A lone tryptophan sits on a helix of 4-carboxymuconolactone decarboxylase from Deinococci, in a site that mixes hydrophobic side chains with arginines and acidic residues. The binder under study is a 66-residue minibinder with two helices joined by an acidic loop. Every structure and outcome here is computed, and none rests on a binding measurement.

Target sequence: MSESDARTVLWGRQRERIEDRLRDLDPDLARYVLEFAYGEVYERPGLDLKTKELLACVMLMSLGNPDELKTHLRGALRAGASEEELRETLLFAIPYLGFPRVVGAMQALRELLEARKKER

Starting binder: NREREKERKIYFLVMEFIFELEYLLDRIDEASGDDDDDDDEAVREILAELDRSMERYARRFRAIAS

Backbone model:
Amino acid sequence: MSESDARTVLWGRQRERIEDRLRDLDPDLARYVLEFAYGEVYERPGLDLKTKELLACVMLMSLGNPDELKTHLRGALRAGASEEELRETLLFAIPYLGFPRVVGAMQALRELLEARKKER
Amino acid sequence: NREREKERKIYFLVMEFIFELEYLLDRIDEASGDDDDDDDEAVREILAELDRSMERYARRFRAIAS
Repeated sequence: MSESDARTVLWGRQRERIEDRLRDLDPDLARYVLEFAYGEVYERPGLDLKTKELLACVMLMSLGNPDELKTHLRGALRAGASEEELRETLLFAIPYLGFPRVVGAMQALRELLEARKKER
Repeated sequence: NREREKERKIYFLVMEFIFELEYLLDRIDEASGDDDDDDDEAVREILAELDRSMERYARRFRAIAS
């Protein structure tokens, strides 16, 4: 539990609060979130957490939702991705997703970085 | 078909919740700054929003699963 698992990396100090609250609200939902999504899918050993978050960024880019994309850009940073790795990941999508989707994703990344500077 | 549709809805609900959860956590981290100040009013407001999000998704989950 003190290891660098996905929930520890991504949830930080709020982890126990979230786990306790979800289990109290609905134990079946908690099982889907905690055990299936984070416990099985994110914990599969073939790809590290950074790579999984980069893949999520590409998949969310294909769905065209920039707010959700920003969340996974942040998740990738928390998992150890550099800004350069994020840029390269987004650019690699051009042949598959097209230039407009990638330009939009690059804008989301810029907005994220600028907003973090403005917040303090 | 019906079971597959229910499972698909649950999966999308769970992923939607996870996106919102991670967004709110990132906002808490940004609002805390360097010192992990959970007593800050901005942080407490986001924590309340997180709590409401968990309640809302639990209700939506039960509606799909029932």

Each design is made from, and compared with, the best one so far, called the parent. All changes are in the binder.

## Design 1

What follows from E22→K, Y23→N and L25→N on the first helix?

Predicted affinity decreases. In the parent, E22 hydrogen-bonds to target Y38, Y23 grazes target T71, and L25 rests against target W11, Q14 and I18. The variant has no reliable pose, but a polar asparagine plausibly covers the tryptophan less well than leucine.

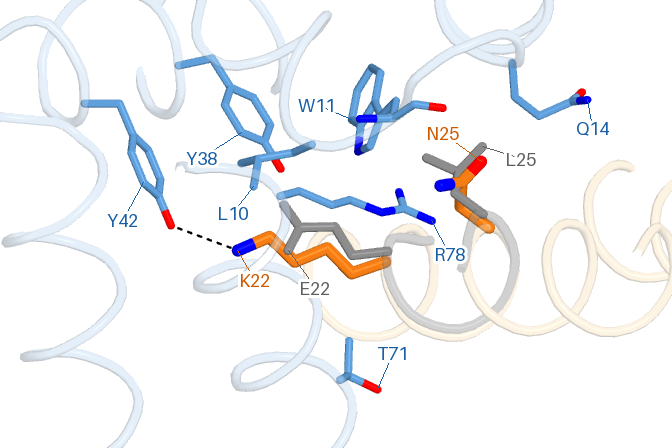
E22→K and L25→N near target W11, Q14 and Y38, with old side chains gray, new ones orange and target residues blue. These views use one predicted model apiece and draw its polar contacts as dashes; the text counts only contacts that most of the models share.

## Design 2

How does the complex respond when E22→F and D29→L replace two acids with hydrophobic residues?

The pair is predicted to destabilize it greatly. Phenylalanine cannot keep the hydrogen bond to target Y38, and leucine removes a negative charge lying near target R13 and R78. The binder cannot be placed with confidence, and neither change can be blamed alone.

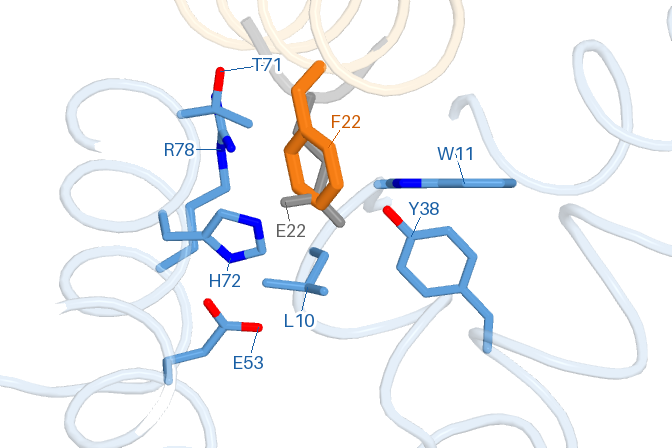
E22→F among target L10, W11, Y38 and H72.

## Design 3

What do Y23→K and M54→R, one on each helix, do?

They are computed to be strongly unfavorable. The parent's M54 lies against target I18, R21 and L22. No dependable pose emerges, though an arginine there would presumably bring charge into a hydrophobic patch, right beside another arginine.

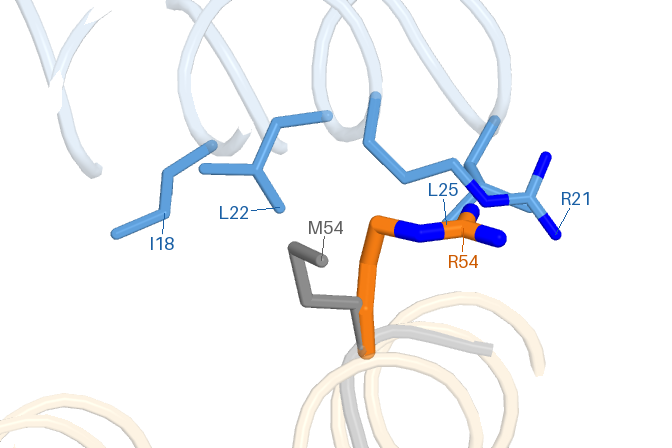
M54→R laid onto the parent's pose, beside target I18, R21, L22 and L25.

## Design 4

How do E22→R, L25→T and the loop change D36→G fare?

Together they are predicted to destabilize the complex. Arginine might be expected to suit nearby target E53, but threonine offers target W11 less hydrophobic surface, and glycine gives up a salt bridge to target R13. With the new pose uncertain, these remain possible explanations.

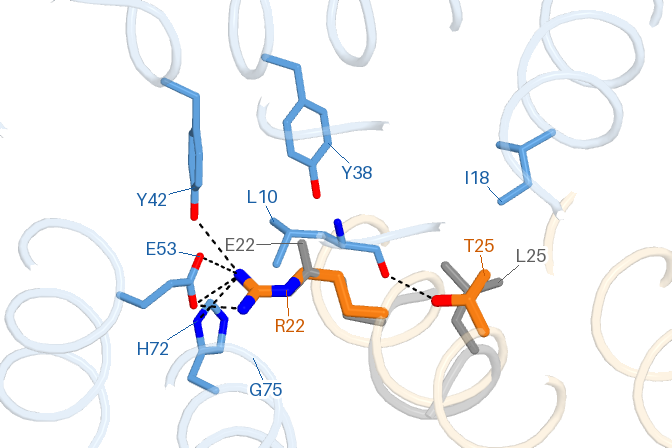
E22→R and L25→T near target I18, Y38, E53 and H72.

## Design 5

Do Y23→Q and A58→M, both at the fringe of the interface, matter?

Yes, predicted affinity decreases. Binder Y23 only brushes target T71, and A58 on the second helix only brushes target L25, D26 and L29. These light contacts do not explain the result, and the variant has no trustworthy pose.

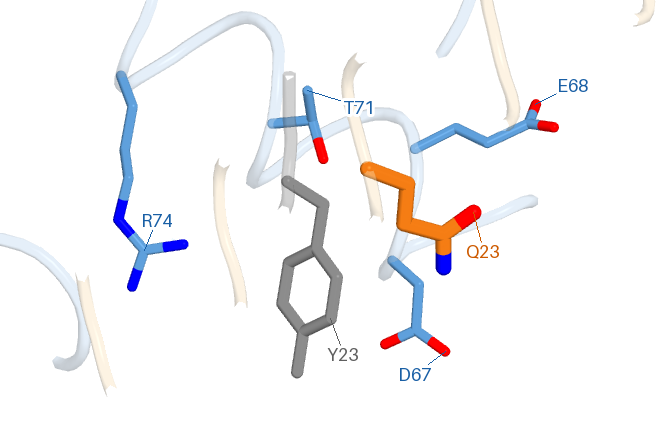
Y23→Q beside target D67, E68 and T71.

## Design 6

What happens when E22→D and I28→G shorten two side chains?

The result is computed to be unfavorable. Aspartate may not reach target Y38 as glutamate does. Binder I28 hardly meets target R13 and Q14, so any cost of glycine may lie in loosening the first helix. The modelled placement is too uncertain to check either idea.

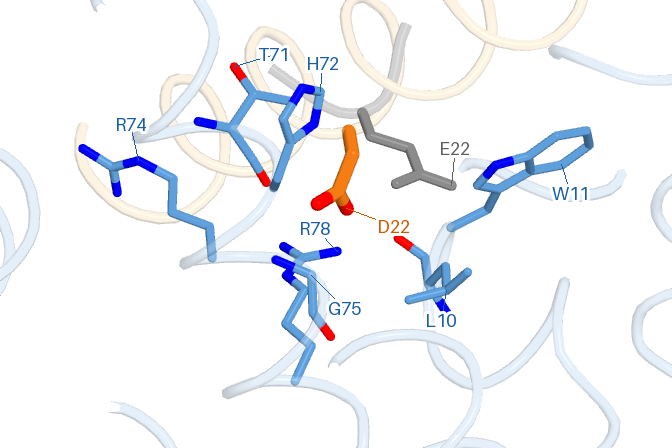
E22→D near target W11, T71 and H72.

## Design 7

Where does shrinking one residue with I10→G and enlarging another with L50→W lead?

Predicted affinity decreases sharply. Glycine removes the side chain that meets target Y32, while tryptophan may be too bulky for the spot where binder L50 touches target I18. No reliable pose is available to separate these effects.

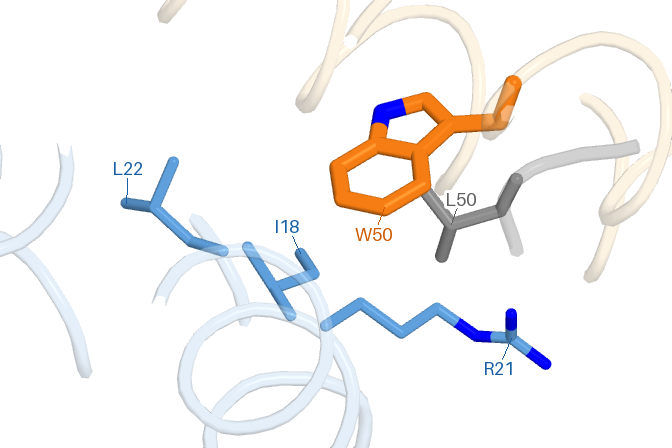
L50→W beside target I18, R21 and L22.

## Design 8

What is the effect of E22→F, L25→V and D34→P?

The combination is predicted to stabilize the complex, and it becomes the parent. Binder E22 bonds to target Y38 but sits near the like charge of target E53. F22 instead nestles among target L10, W11, T71, H72 and G75, a pocket that appears to suit an aromatic ring. Binder V25 keeps leucine's partners, and P34 in the loop just grazes target R13.

Design 2 also contains E22→F, so context matters. Here binder D29 is retained and gains a hydrogen bond to target Q14, and the smaller valine may leave room for the ring.

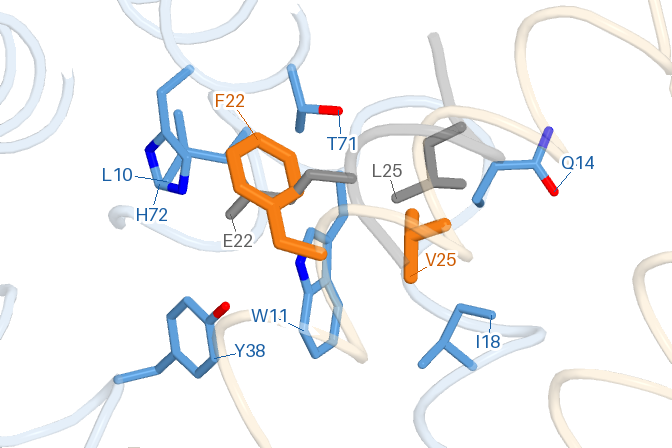
E22→F and L25→V among target L10, W11, I18, T71 and H72.

## Design 9

How does the new parent take Y23→F and G33→D?

They are computed to be highly unfavorable. Binder Y23 now lies against target D67 and E68, acidic neighbors that may prefer a ring with a hydroxyl. The backbone of binder G33 hydrogen-bonds to target R13, perhaps in a loop shape that needs glycine. The variant's own pose is unresolved.

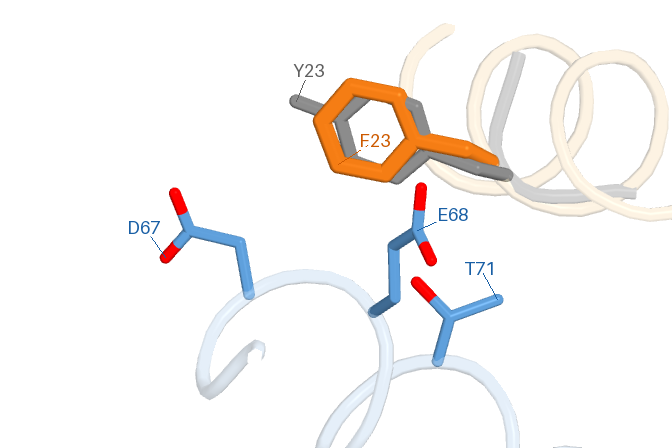
Y23→F next to target D67, E68 and T71.

## Design 10

What comes of pairing F17→L with D36→G?

Predicted affinity decreases. Binder F17 spans target L22, L29 and V33, whereas leucine reaches only L29. Glycine loses the salt bridge to target R13 and hydrogen bonds to target Q14 and R17. Binder S32 and D38 pick up target R13, apparently without making up the difference.

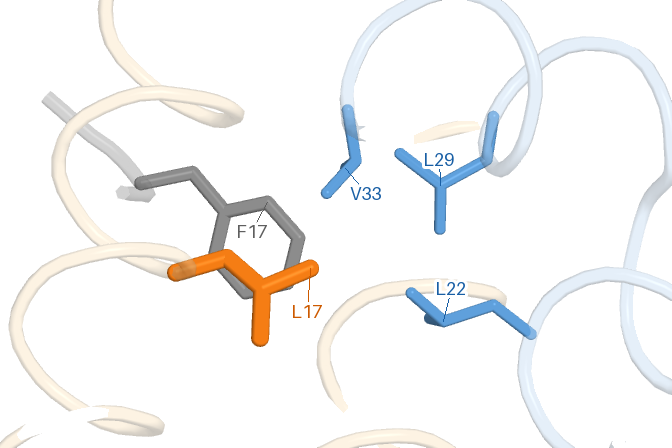
F17→L facing target L22, L29 and V33.

## Design 11

Which way do M15→Y and D29→S move the prediction?

They are predicted to destabilize the complex severely. Binder D29 forms salt bridges with target R13 and R78 and a hydrogen bond with Q14, while serine holds no lasting contact. Tyrosine merely trades a light touch on target A37 for others on L60 and L63. The lost charge pairing is a likely cause, though it is not tested alone.

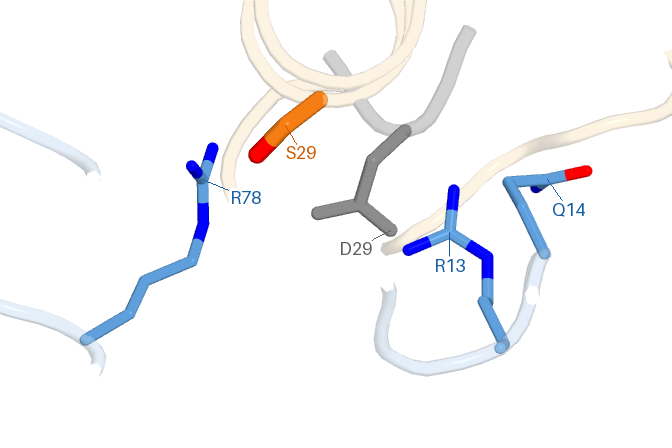
D29→S near target R13, Q14 and R78.

## Design 12

What about I18→V on the first helix with A65→R at the end of the second?

Predicted affinity increases, and both changes carry forward. Binder V18 keeps contact with target A37 and Y38 and adds V33. Where alanine makes no stable contact, binder R65 reaches target D28 and forms a salt bridge. Either gain could offset the salt bridge lost between binder D36 and target R13.

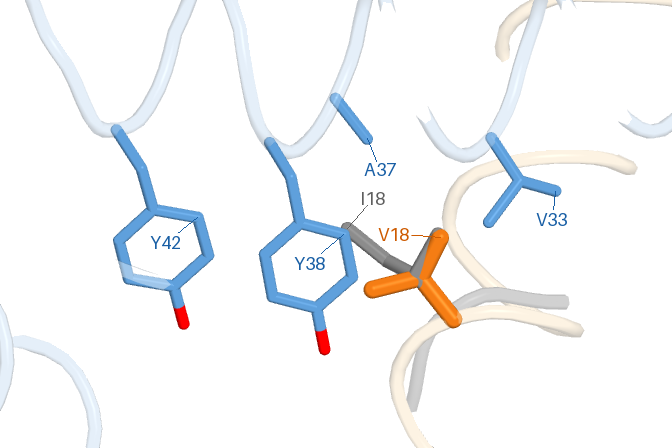
I18→V beside target V33, A37 and Y38.

## Design 13

What if Y11→K and Y57→E exchange two tyrosines for charged residues?

The exchange is computed to be favorable, making this design the parent. Binder K11 lies along target Y32 and F36 as tyrosine does, probably using its hydrocarbon stem, and position 57 still only skims target L29. Binder E7 gains a hydrogen bond to target Y32 and binder M15 meets target V41, although binder F17 and V18 lose some packing. The benefit may therefore be indirect.

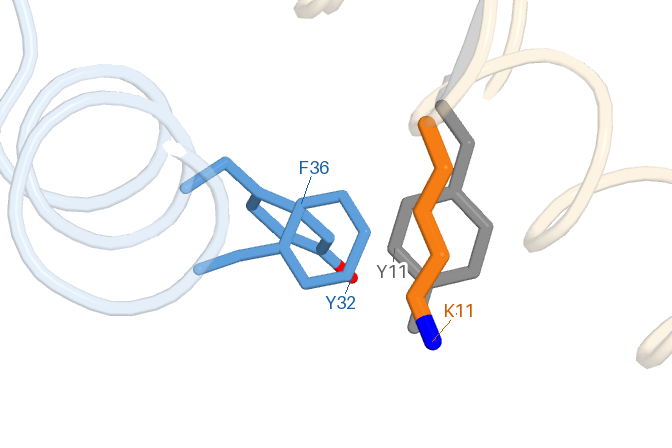
Y11→K against target Y32 and F36.

## Design 14

How do F22→H, D36→G and E45→A compare with the parent?

They are predicted to destabilize the complex. Histidine hydrogen-bonds to target H72 but loses phenylalanine's contacts with target W11 and G75. Binder D36 now touches the target only lightly and E45 has no steady partner, so the less complete filling of the pocket is the likeliest reason.

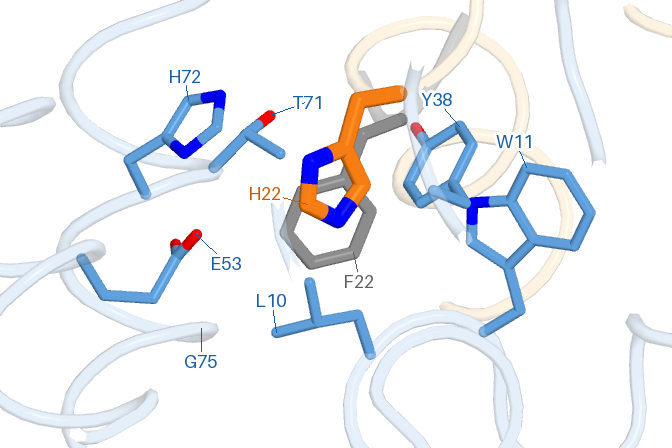
F22→H among target L10, W11, H72 and G75.

## Design 15

What results from the conservative pair F19→Y and I28→M?

Predicted affinity decreases steeply. Binder F19 contacts target L60 and H72, while tyrosine keeps only L60. Methionine actually adds packing against target Q14, R17 and I18. This suggests that the hydroxyl fits poorly at position 19, although the methionine cannot be cleared.

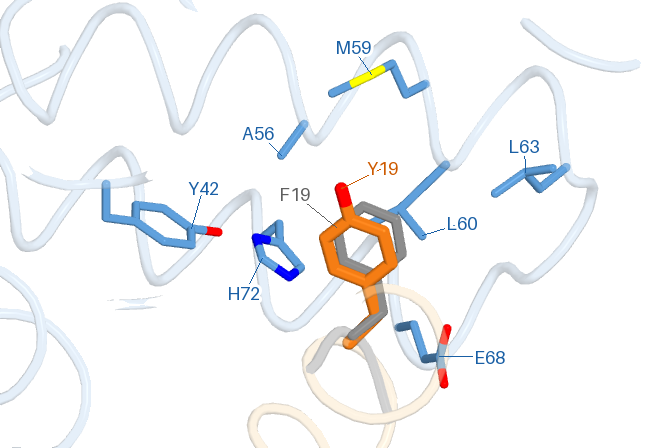
F19→Y near target A56, M59, L60 and H72.

## Design 16

How does F22→H behave alongside Y23→Q?

This pairing is computed to be very unfavorable. Histidine now bonds to target Y38 and touches L10 and Y42, leaving target W11, T71, H72 and G75. Glutamine gives up tyrosine's packing on target D67 and E68, and binder D26 loses its hydrogen bond to target T71. This whole stretch of helix seems to lose its hold.

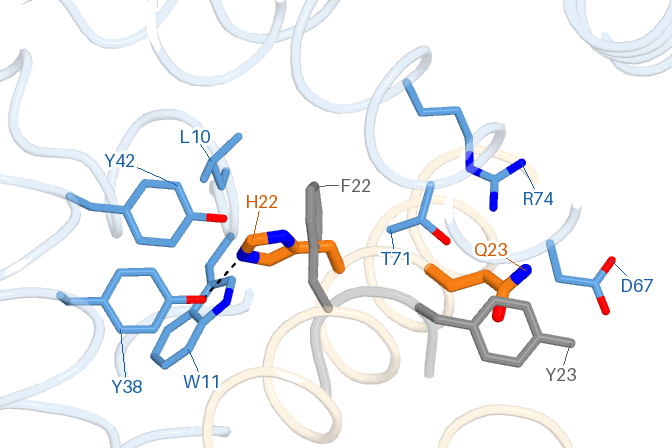
F22→H and Y23→Q near target W11, Y38, Y42, D67 and T71.

## Design 17

What do F17→Y and D29→H bring?

They are predicted to destabilize the complex. Binder F17 rests on target V33, but tyrosine finds no steady partner. Histidine lies against target W11 and bonds to its backbone, at the price of aspartate's links to target R13 and Q14. The new contacts apparently do not repay those losses.

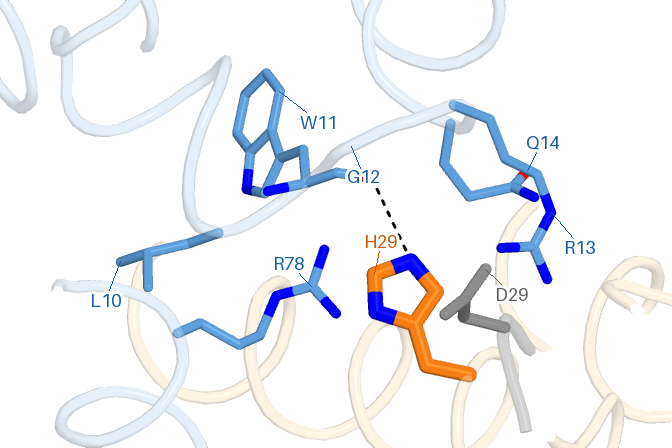
D29→H beside target W11, R13 and Q14.

## The best design

Design 13 is the best overall, with a confidently modelled interface and a large predicted gain over the start. It carries Y11→K, I18→V, E22→F, L25→V, D34→P, Y57→E and A65→R.

Final binder: NREREKERKIKFLVMEFVFELFYLVDRIDEASGPDDDDDDEAVREILAELDRSMEREARRFRAIRS

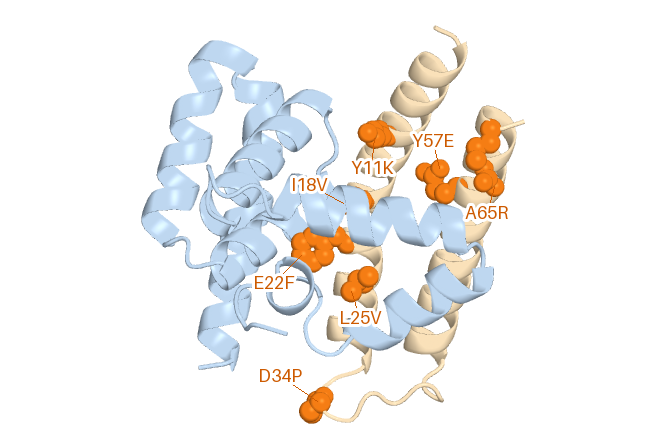
The whole final complex, with the target pale blue, the binder pale orange and side chains that differ from the start as orange spheres.

## What this target wants

The predictions favor a hydrophobic face on the binder's first helix: phenylalanine at 22 in the pocket beside target W11, phenylalanines at 17 and 19 against target V33 and L60 respectively, and compact valines at 18 and 25. Binder I10, K11 and V14 cover target Y32, while M54 on the second helix meets target R21 and L22.

Around that core, they favor complementary charges, with binder D29 paired with target R13, binder D26 and E30 with target R74, binder D51 with target R21, and binder R62 and R65 with target D26 and D28. Tyrosine remains the preferred residue at binder position 23, beside target D67 and E68.

They disfavor designs that put histidine or a charge at 22, add hydroxyls at 17 or 19, remove the acid at 29, place tryptophan at 50 or arginine at 54, or introduce glycine into the first helix. Because every design combines changes, each preference for a single position remains an inference.